Student: The target is the ribonuclease VapC from Pseudomonadota: MFYLDTSFVTPLLLTEPSSTDVEAYLGQLPAGSLYISHWTALELASVVAREVRMKRLSVVHANTVLVEFDSLVTDSLNVLMPTIGDFGLAREYVEHFAAGLRGGDALHLAIAANHGARKILTLDAGFIAAGNQLKLPVTRGIKP

The starting design is a 69-residue minibinder: SEIEEAYRKMRRRLIERSNDNSLAILFLRLLRKTGSKEEIAGFGYSDDLSDDELDAIVERMKAFLEENE

In silico complex, binder last:
Amino acid sequence: MFYLDTSFVTPLLLTEPSSTDVEAYLGQLPAGSLYISHWTALELASVVAREVRMKRLSVVHANTVLVEFDSLVTDSLNVLMPTIGDFGLAREYVEHFAAGLRGGDALHLAIAANHGARKILTLDAGFIAAGNQLKLPVTRGIKP
Amino acid sequence: SEIEEAYRKMRRRLIERSNDNSLAILFLRLLRKTGSKEEIAGFGYSDDLSDDELDAIVERMKAFLEENE
Repeated sequence: MFYLDTSFVTPLLLTEPSSTDVEAYLGQLPAGSLYISHWTALELASVVAREVRMKRLSVVHANTVLVEFDSLVTDSLNVLMPTIGDFGLAREYVEHFAAGLRGGDALHLAIAANHGARKILTLDAGFIAAGNQLKLPVTRGIKP
Repeated sequence: SEIEEAYRKMRRRLIERSNDNSLAILFLRLLRKTGSKEEIAGFGYSDDLSDDELDAIVERMKAFLEENE
């Protein structure tokens, strides 16, 4: 199981400098091994909504991105349901104050850890640093 | 819609022939480039194609993506 946070999914839907490397990395992984959560889905929609509010994305393009995401979810991703236990563990992660972990990132880590993820993939350096302090299998997977 | 159903049937049939995510990524790249499930469905899929014919469709899809790199 490879758990993807929102930063690792976004390059599949919006062209970014990392898109080619993310596509190559995920393409070689075993079929059925890619996981997100309903928190990922909500967070992605929120990112797209913010891009529209900031006028960096048109409404038409935003709707296209969300349709593409729904197709990706239906056919290529496994979606985990966050549980009460996941929120509880996420709170414990935030309470390790030296890690500097944000609540949303903590929820990703908790969902992934409680479901036995072998790797937690993110492009966010702060997320990686925090996950490593918590001794969780967080990695970028691809070169900077 | 009839186009949507045709697209999903083709995608499922082709992806199921792979042990990794490479074909799933191929379809994502096609959708991102074309913006059109109808255009992707137009690569000549039908239910009665042989494995060799299905492989030929995949190679045409790959060539299409590489033309505009």

Where do they meet?

Tutor: The site is mostly helical. It includes the target's Leu12 and Leu72, the stretch from Glu23 through a loop to Leu34, and a helix carrying Glu68, Ser71 and Asp75. The binder faces it with its first two helices, the loop between them and a residue from helix 3. All structures and binding outcomes here are computed estimates, and none has been measured. Each trial makes swaps in the parent sequence, the best binder so far.

Student: What does N19M/N21H do?

Tutor: Both are in the loop. Asn19 makes a backbone hydrogen bond with target Ala31, while Asn21 bonds to the target backbone at Leu26, Gly27, Leu29 and Pro30. The variant is inferior by the score, with no reliable docking. Histidine may fit that network poorly, but the two swaps can't be separated.

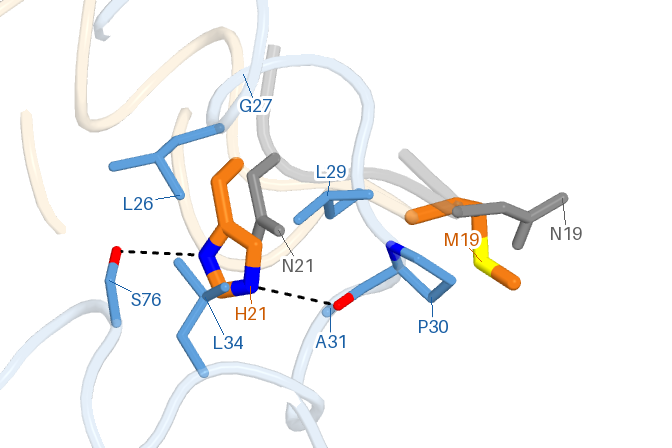
N19M/N21H near target Leu26, Gly27, Leu29, Pro30 and Ala31, with old side chains gray, new ones orange and target residues blue. The close-ups each come from a single predicted structure, whose polar contacts are dashed; the text counts only contacts that most of the models share.

Student: And A24E/K37D?

Tutor: Ala24 in helix 2 grazes target Ser76, and Lys37 in helix 3 hydrogen-bonds to target Ser71. The calculation disfavors the pair and finds no dependable pose. Added negative charge may be unwelcome near the target's Glu68 and Asp75.

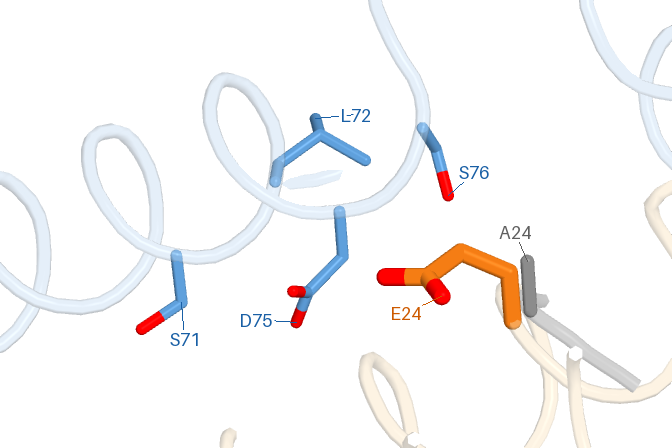
A24E beside target Ser71, Leu72, Asp75 and Ser76.

Student: What about N19E/L28A?

Tutor: Asn19 has its backbone bond to target Ala31, and Leu28 in helix 2 rests on target Leu12 and Leu72. This variant is superior by the score and becomes the parent sequence. Glu19 keeps the bond, and Ala28 only brushes the leucines. Binder Ile25 gains contact with target Leu26 and Gly27, and binder Arg32 bonds to the backbone of target Pro11. A smaller residue may let helix 2 settle closer, though Glu19 could also contribute.

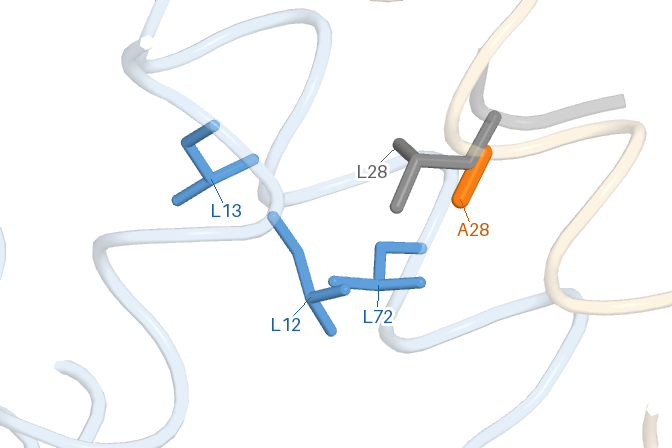
L28A facing target Leu12, Leu13 and Leu72.

Student: How does D20N/L31F fare?

Tutor: Asp20 in the loop lies against target Gln28, and Leu31 in helix 2 against target Glu68. The result is inferior by the score. Asn20 keeps its contact and Phe31 adds target Thr64, but binder Arg11 loses hydrogen bonds to target Asp75 and Ser76. This trial alone can't say which swap is responsible.

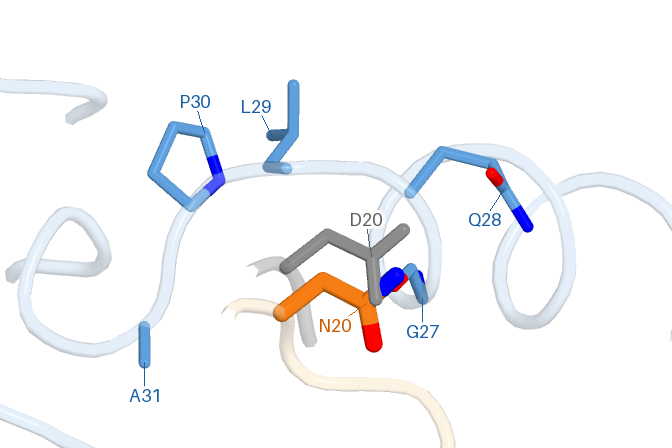
D20N beside the target stretch from Gly27 to Ala31.

Student: What happens with I25Y?

Tutor: Ile25 in helix 2 nestles against target Glu23, Leu26 and Gly27. The calculation strongly disfavors tyrosine, giving no trustworthy pose. Its large ring probably lacks room where the helix runs close to the target.

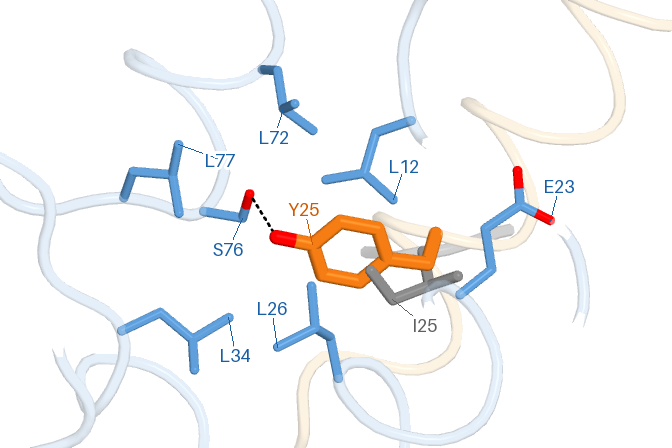
I25Y among target Leu12, Glu23, Leu26, Leu34 and Leu72.

Student: And D20E/I25V?

Tutor: Asp20 touches target Gln28, and Ile25 has those same three neighbors. By the score this is far inferior, and the docking is uncertain. One side chain lengthens and the other shortens, and either could disturb the fit.

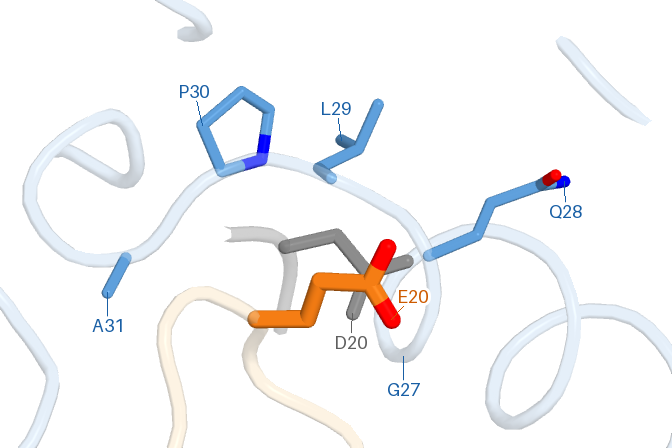
D20E near target Gly27, Gln28 and Leu29.

Student: Suppose the swaps are A24N/I25V?

Tutor: Ala24 skims target Ser76, next to Ile25 on target Glu23, Leu26 and Gly27. The variant is disfavored by the calculation. Asn24 hydrogen-bonds to Ser76 and Val25 keeps all three neighbors, but binder Arg11 loses its bond to the target's Asp75 backbone, and binder Asp20 leaves target Gln28. Since valine can dock here, Glu20 probably contributed to the previous trial's larger drop.

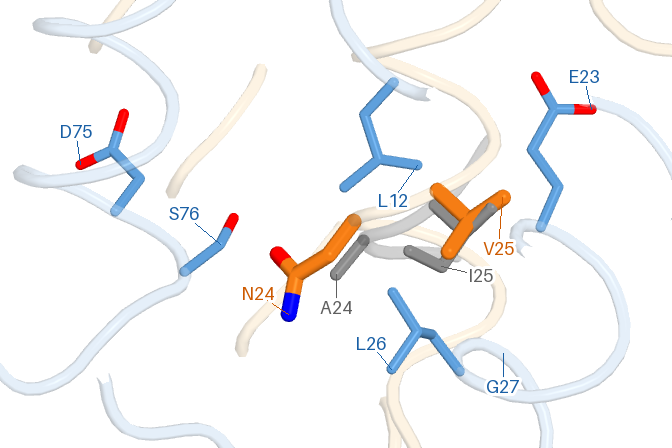
A24N/I25V with target Leu12, Glu23, Leu26, Gly27 and Ser76.

Student: What does A28V/L31P do?

Tutor: Ala28 lightly touches target Leu12 and Leu72, and Leu31 leans on target Glu68. The pair is far inferior by the score and has no convincing pose. Proline lacks the backbone hydrogen a helix needs, so it likely distorts helix 2. Valine may add crowding.

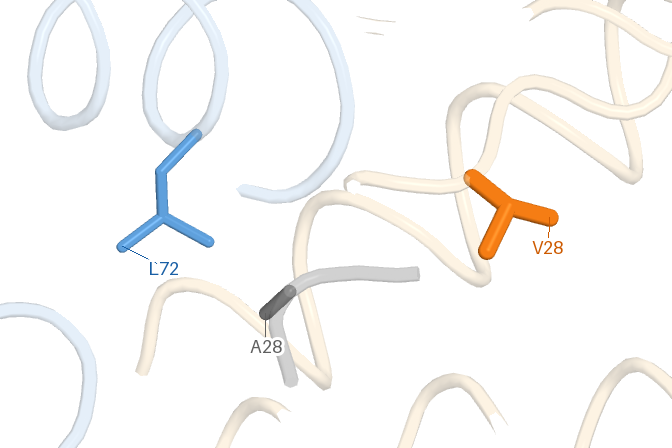
A28V near target Leu72, with the variant superimposed on the parent sequence's pose.

Student: How about Y7F?

Tutor: Tyr7 in helix 1 just reaches target Asp75. Removing its hydroxyl is disfavored by the calculation. Phe7 brushes target Ser71 instead, and binder Arg11 shifts its hydrogen bond from the target backbone at Asp75 to Ser71. The hydroxyl may help position helix 1, but these contacts explain little.

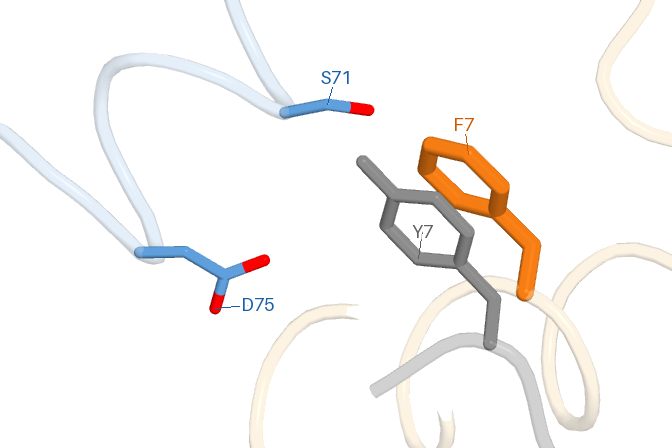
Y7F near target Ser71 and Asp75.

Student: And L23M/L31F?

Tutor: In helix 2, Leu23 has no lasting target contact, while Leu31 meets target Glu68. The calculation favors this pair, so both swaps enter the parent sequence. Met23 also makes no consistent contact, and Phe31 spans target Thr64 and Glu68. Binder Arg11 trades its hydrogen bonds to target Asp75 and Ser76 for a salt bridge with Glu68 and contact with Ser71. The ring plausibly covers more surface. Its opposite outcome alongside D20N suggests that Asn20 hurt, Met23 helps, or both.

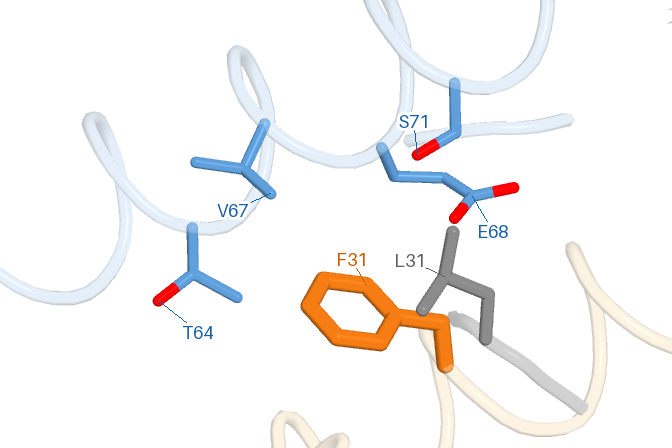
L31F against target Thr64, Val67, Glu68 and Ser71.

Student: What comes of I15M/F31Y?

Tutor: Ile15 in helix 1 sits on target Asp75, and Phe31 on target Thr64 and Glu68. The variant is far inferior by the score. Met15 adds target Ser76 and Tyr31 keeps both neighbors, so the contacts don't account for the drop.

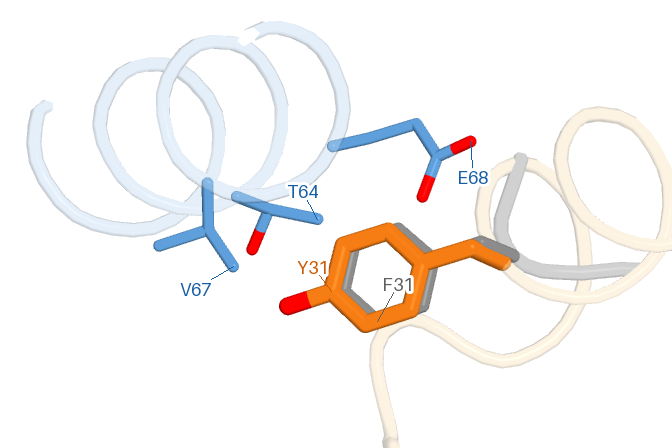
F31Y beside target Thr64, Val67 and Glu68.

Student: What about D20N/A28L?

Tutor: Asp20 rests on target Gln28, and Ala28 grazes target Leu12 and Glu68. This is strongly disfavored by the calculation. Asn20 only skims the target from Gly27 to Ala31. Leu28 regains target Leu12 and Leu72, but binder Ile25 loses Leu12, and binder Arg32 loses target Pro11 and Leu13. Leucine may prop helix 2 away, though Asn20 could share the blame.

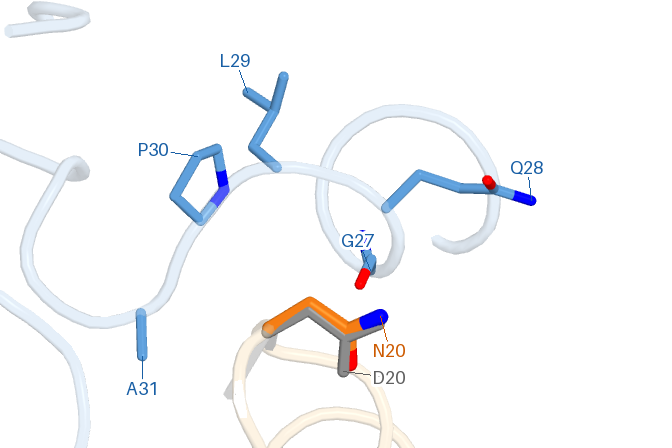
D20N alongside target Gly27, Gln28, Leu29, Pro30 and Ala31.

Student: And I15K/S18L?

Tutor: Ile15 contacts target Asp75, and Ser18 in the loop brushes target Ala31. By the score, the pair is far inferior. Lys15 bonds to Asp75's backbone without forming a salt bridge, Leu18 finds no stable partner, and binder Arg11 loses target Ser71. Leucine might alter the loop's shape, but the cause is unclear.

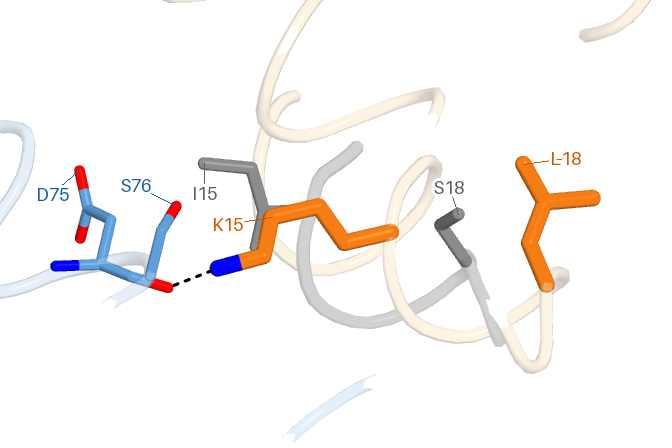
I15K/S18L with target Asp75 and Ser76.

Student: What does Y45F do?

Tutor: Tyr45 lies in a later loop, with no persistent target contact. The swap is favored by the calculation and joins the parent sequence. Phe45 makes no steady contact either, and binder Arg11 and Ile15 loosen their hold on target Asp75. The contacts don't explain the gain, which may come from within the binder's fold.

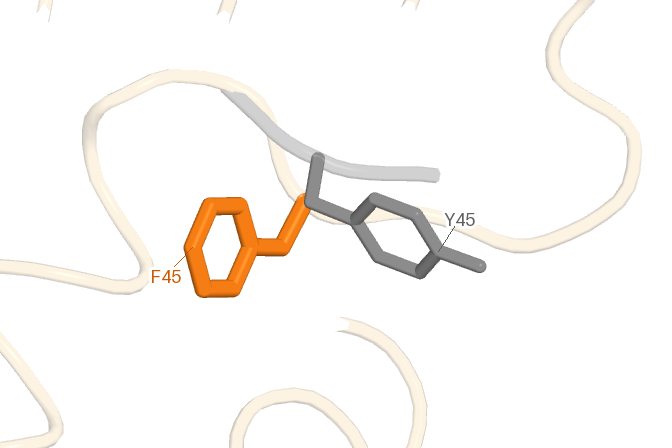
Y45F, with no target residue close enough to draw.

Student: How does I15P/R32Y fare?

Tutor: Ile15 now only skims target Asp75 and Ser76. Arg32 in helix 2 hydrogen-bonds to target Thr15 and the backbone of Pro11 and Leu12, touches Leu13 and Leu14, and forms a salt bridge with Glu23. The calculation strongly disfavors the variant, leaving its placement unresolved. Tyrosine can't reproduce that charged network, and proline may also disrupt helix 1.

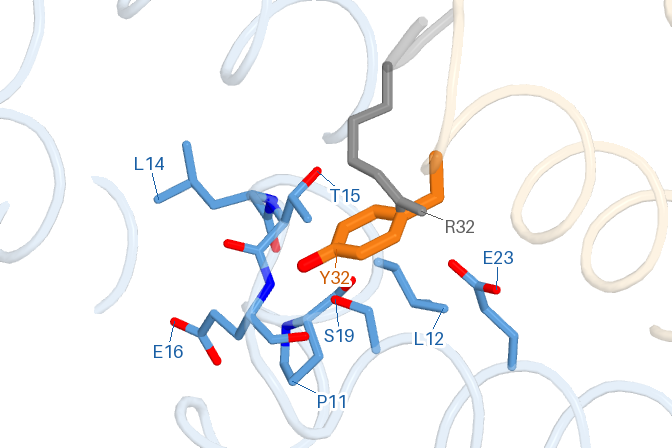
R32Y near target Pro11, Leu12, Thr15 and Glu23, superimposed on the parent sequence's pose.

Student: And F31N?

Tutor: Phe31 now covers target Thr64, Val67 and Glu68. Asparagine is far inferior by the score, with no reliable pose. A short polar side chain probably can't replace the ring's broad nonpolar contact.

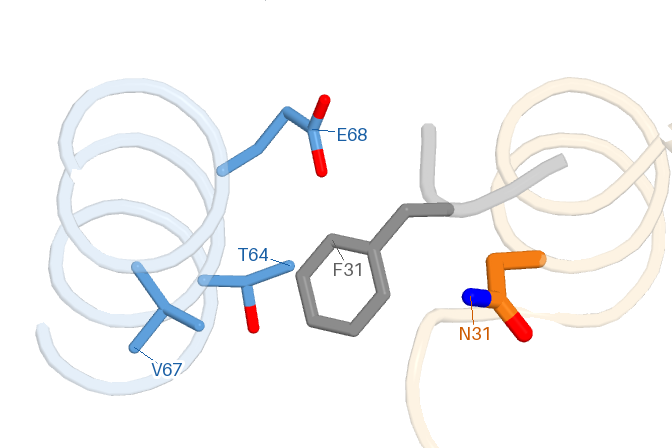
F31N near target Thr64, Val67 and Glu68, superimposed on the parent sequence's pose.

Student: What about N21H/A28R?

Tutor: Asn21 bonds to the target backbone at Gly27, Leu29 and Pro30 and touches Leu34, while Ala28 grazes target Leu12 and Glu68. The pair is strongly disfavored by the calculation. His21 touches more residues but loses a bond to Leu29's backbone, and Arg28 reaches target Leu12 and Leu13. Meanwhile binder Arg11 loses target Glu68 and Ser71, and binder Ile25 loses Leu12. The added bulk may displace existing contacts.

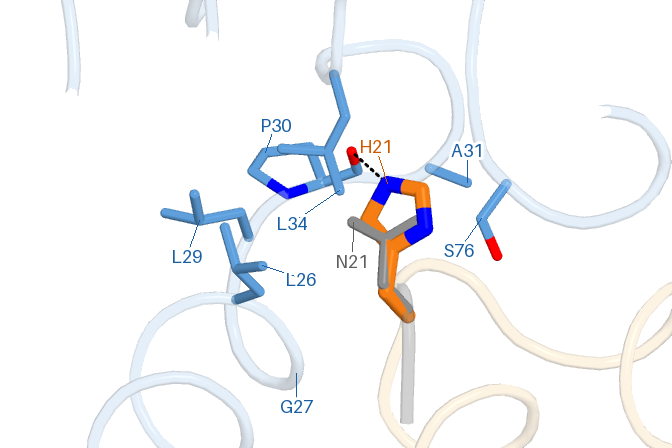
N21H among target Gly27, Leu29, Pro30, Ala31, Leu34 and Ser76.

Student: Which design comes out best overall?

Tutor: The one carrying N19E/L23M/L28A/L31F/Y45F. It is far superior to the start by the score, and its interface is predicted with confidence: SEIEEAYRKMRRRLIERSEDNSMAILFARLFRKTGSKEEIAGFGFSDDLSDDELDAIVERMKAFLEENE

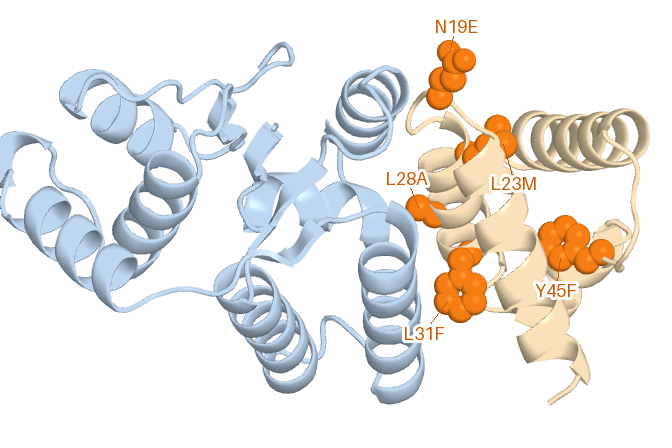
The final complex, with the target pale blue, the binder pale orange and side chains that differ from the start as orange spheres.

Student: So what does this target want from a binder?

Tutor: The predictions favor a loop whose backbone, at binder positions 19, 21 and 22, bonds to the target's Gly27, Leu29 and Ala31, with Asn21 adding side-chain bonds and Asp20 resting on target Gln28.

On helix 2, they favor Ile25 against target Leu12, Glu23 and Leu26, a small alanine at 28, and a nonpolar ring at 31 over target Thr64, Val67 and Glu68. Arginines answer the target's acids: binder Arg11 pairs with Glu68, Arg12 with Asp75, and Arg29 and Arg32 with Glu23, while Arg32 also grips the target backbone. Tyr7 and Phe45 are preferred for less obvious reasons.

The clearest things to avoid for predicted binding are tyrosine at 25 and asparagine at 31. Paired swaps also argue, less directly, against bulk at 21 or 28, replacing Asp20 or Arg32, new acids near the target's acidic helix, and proline in the binding helices.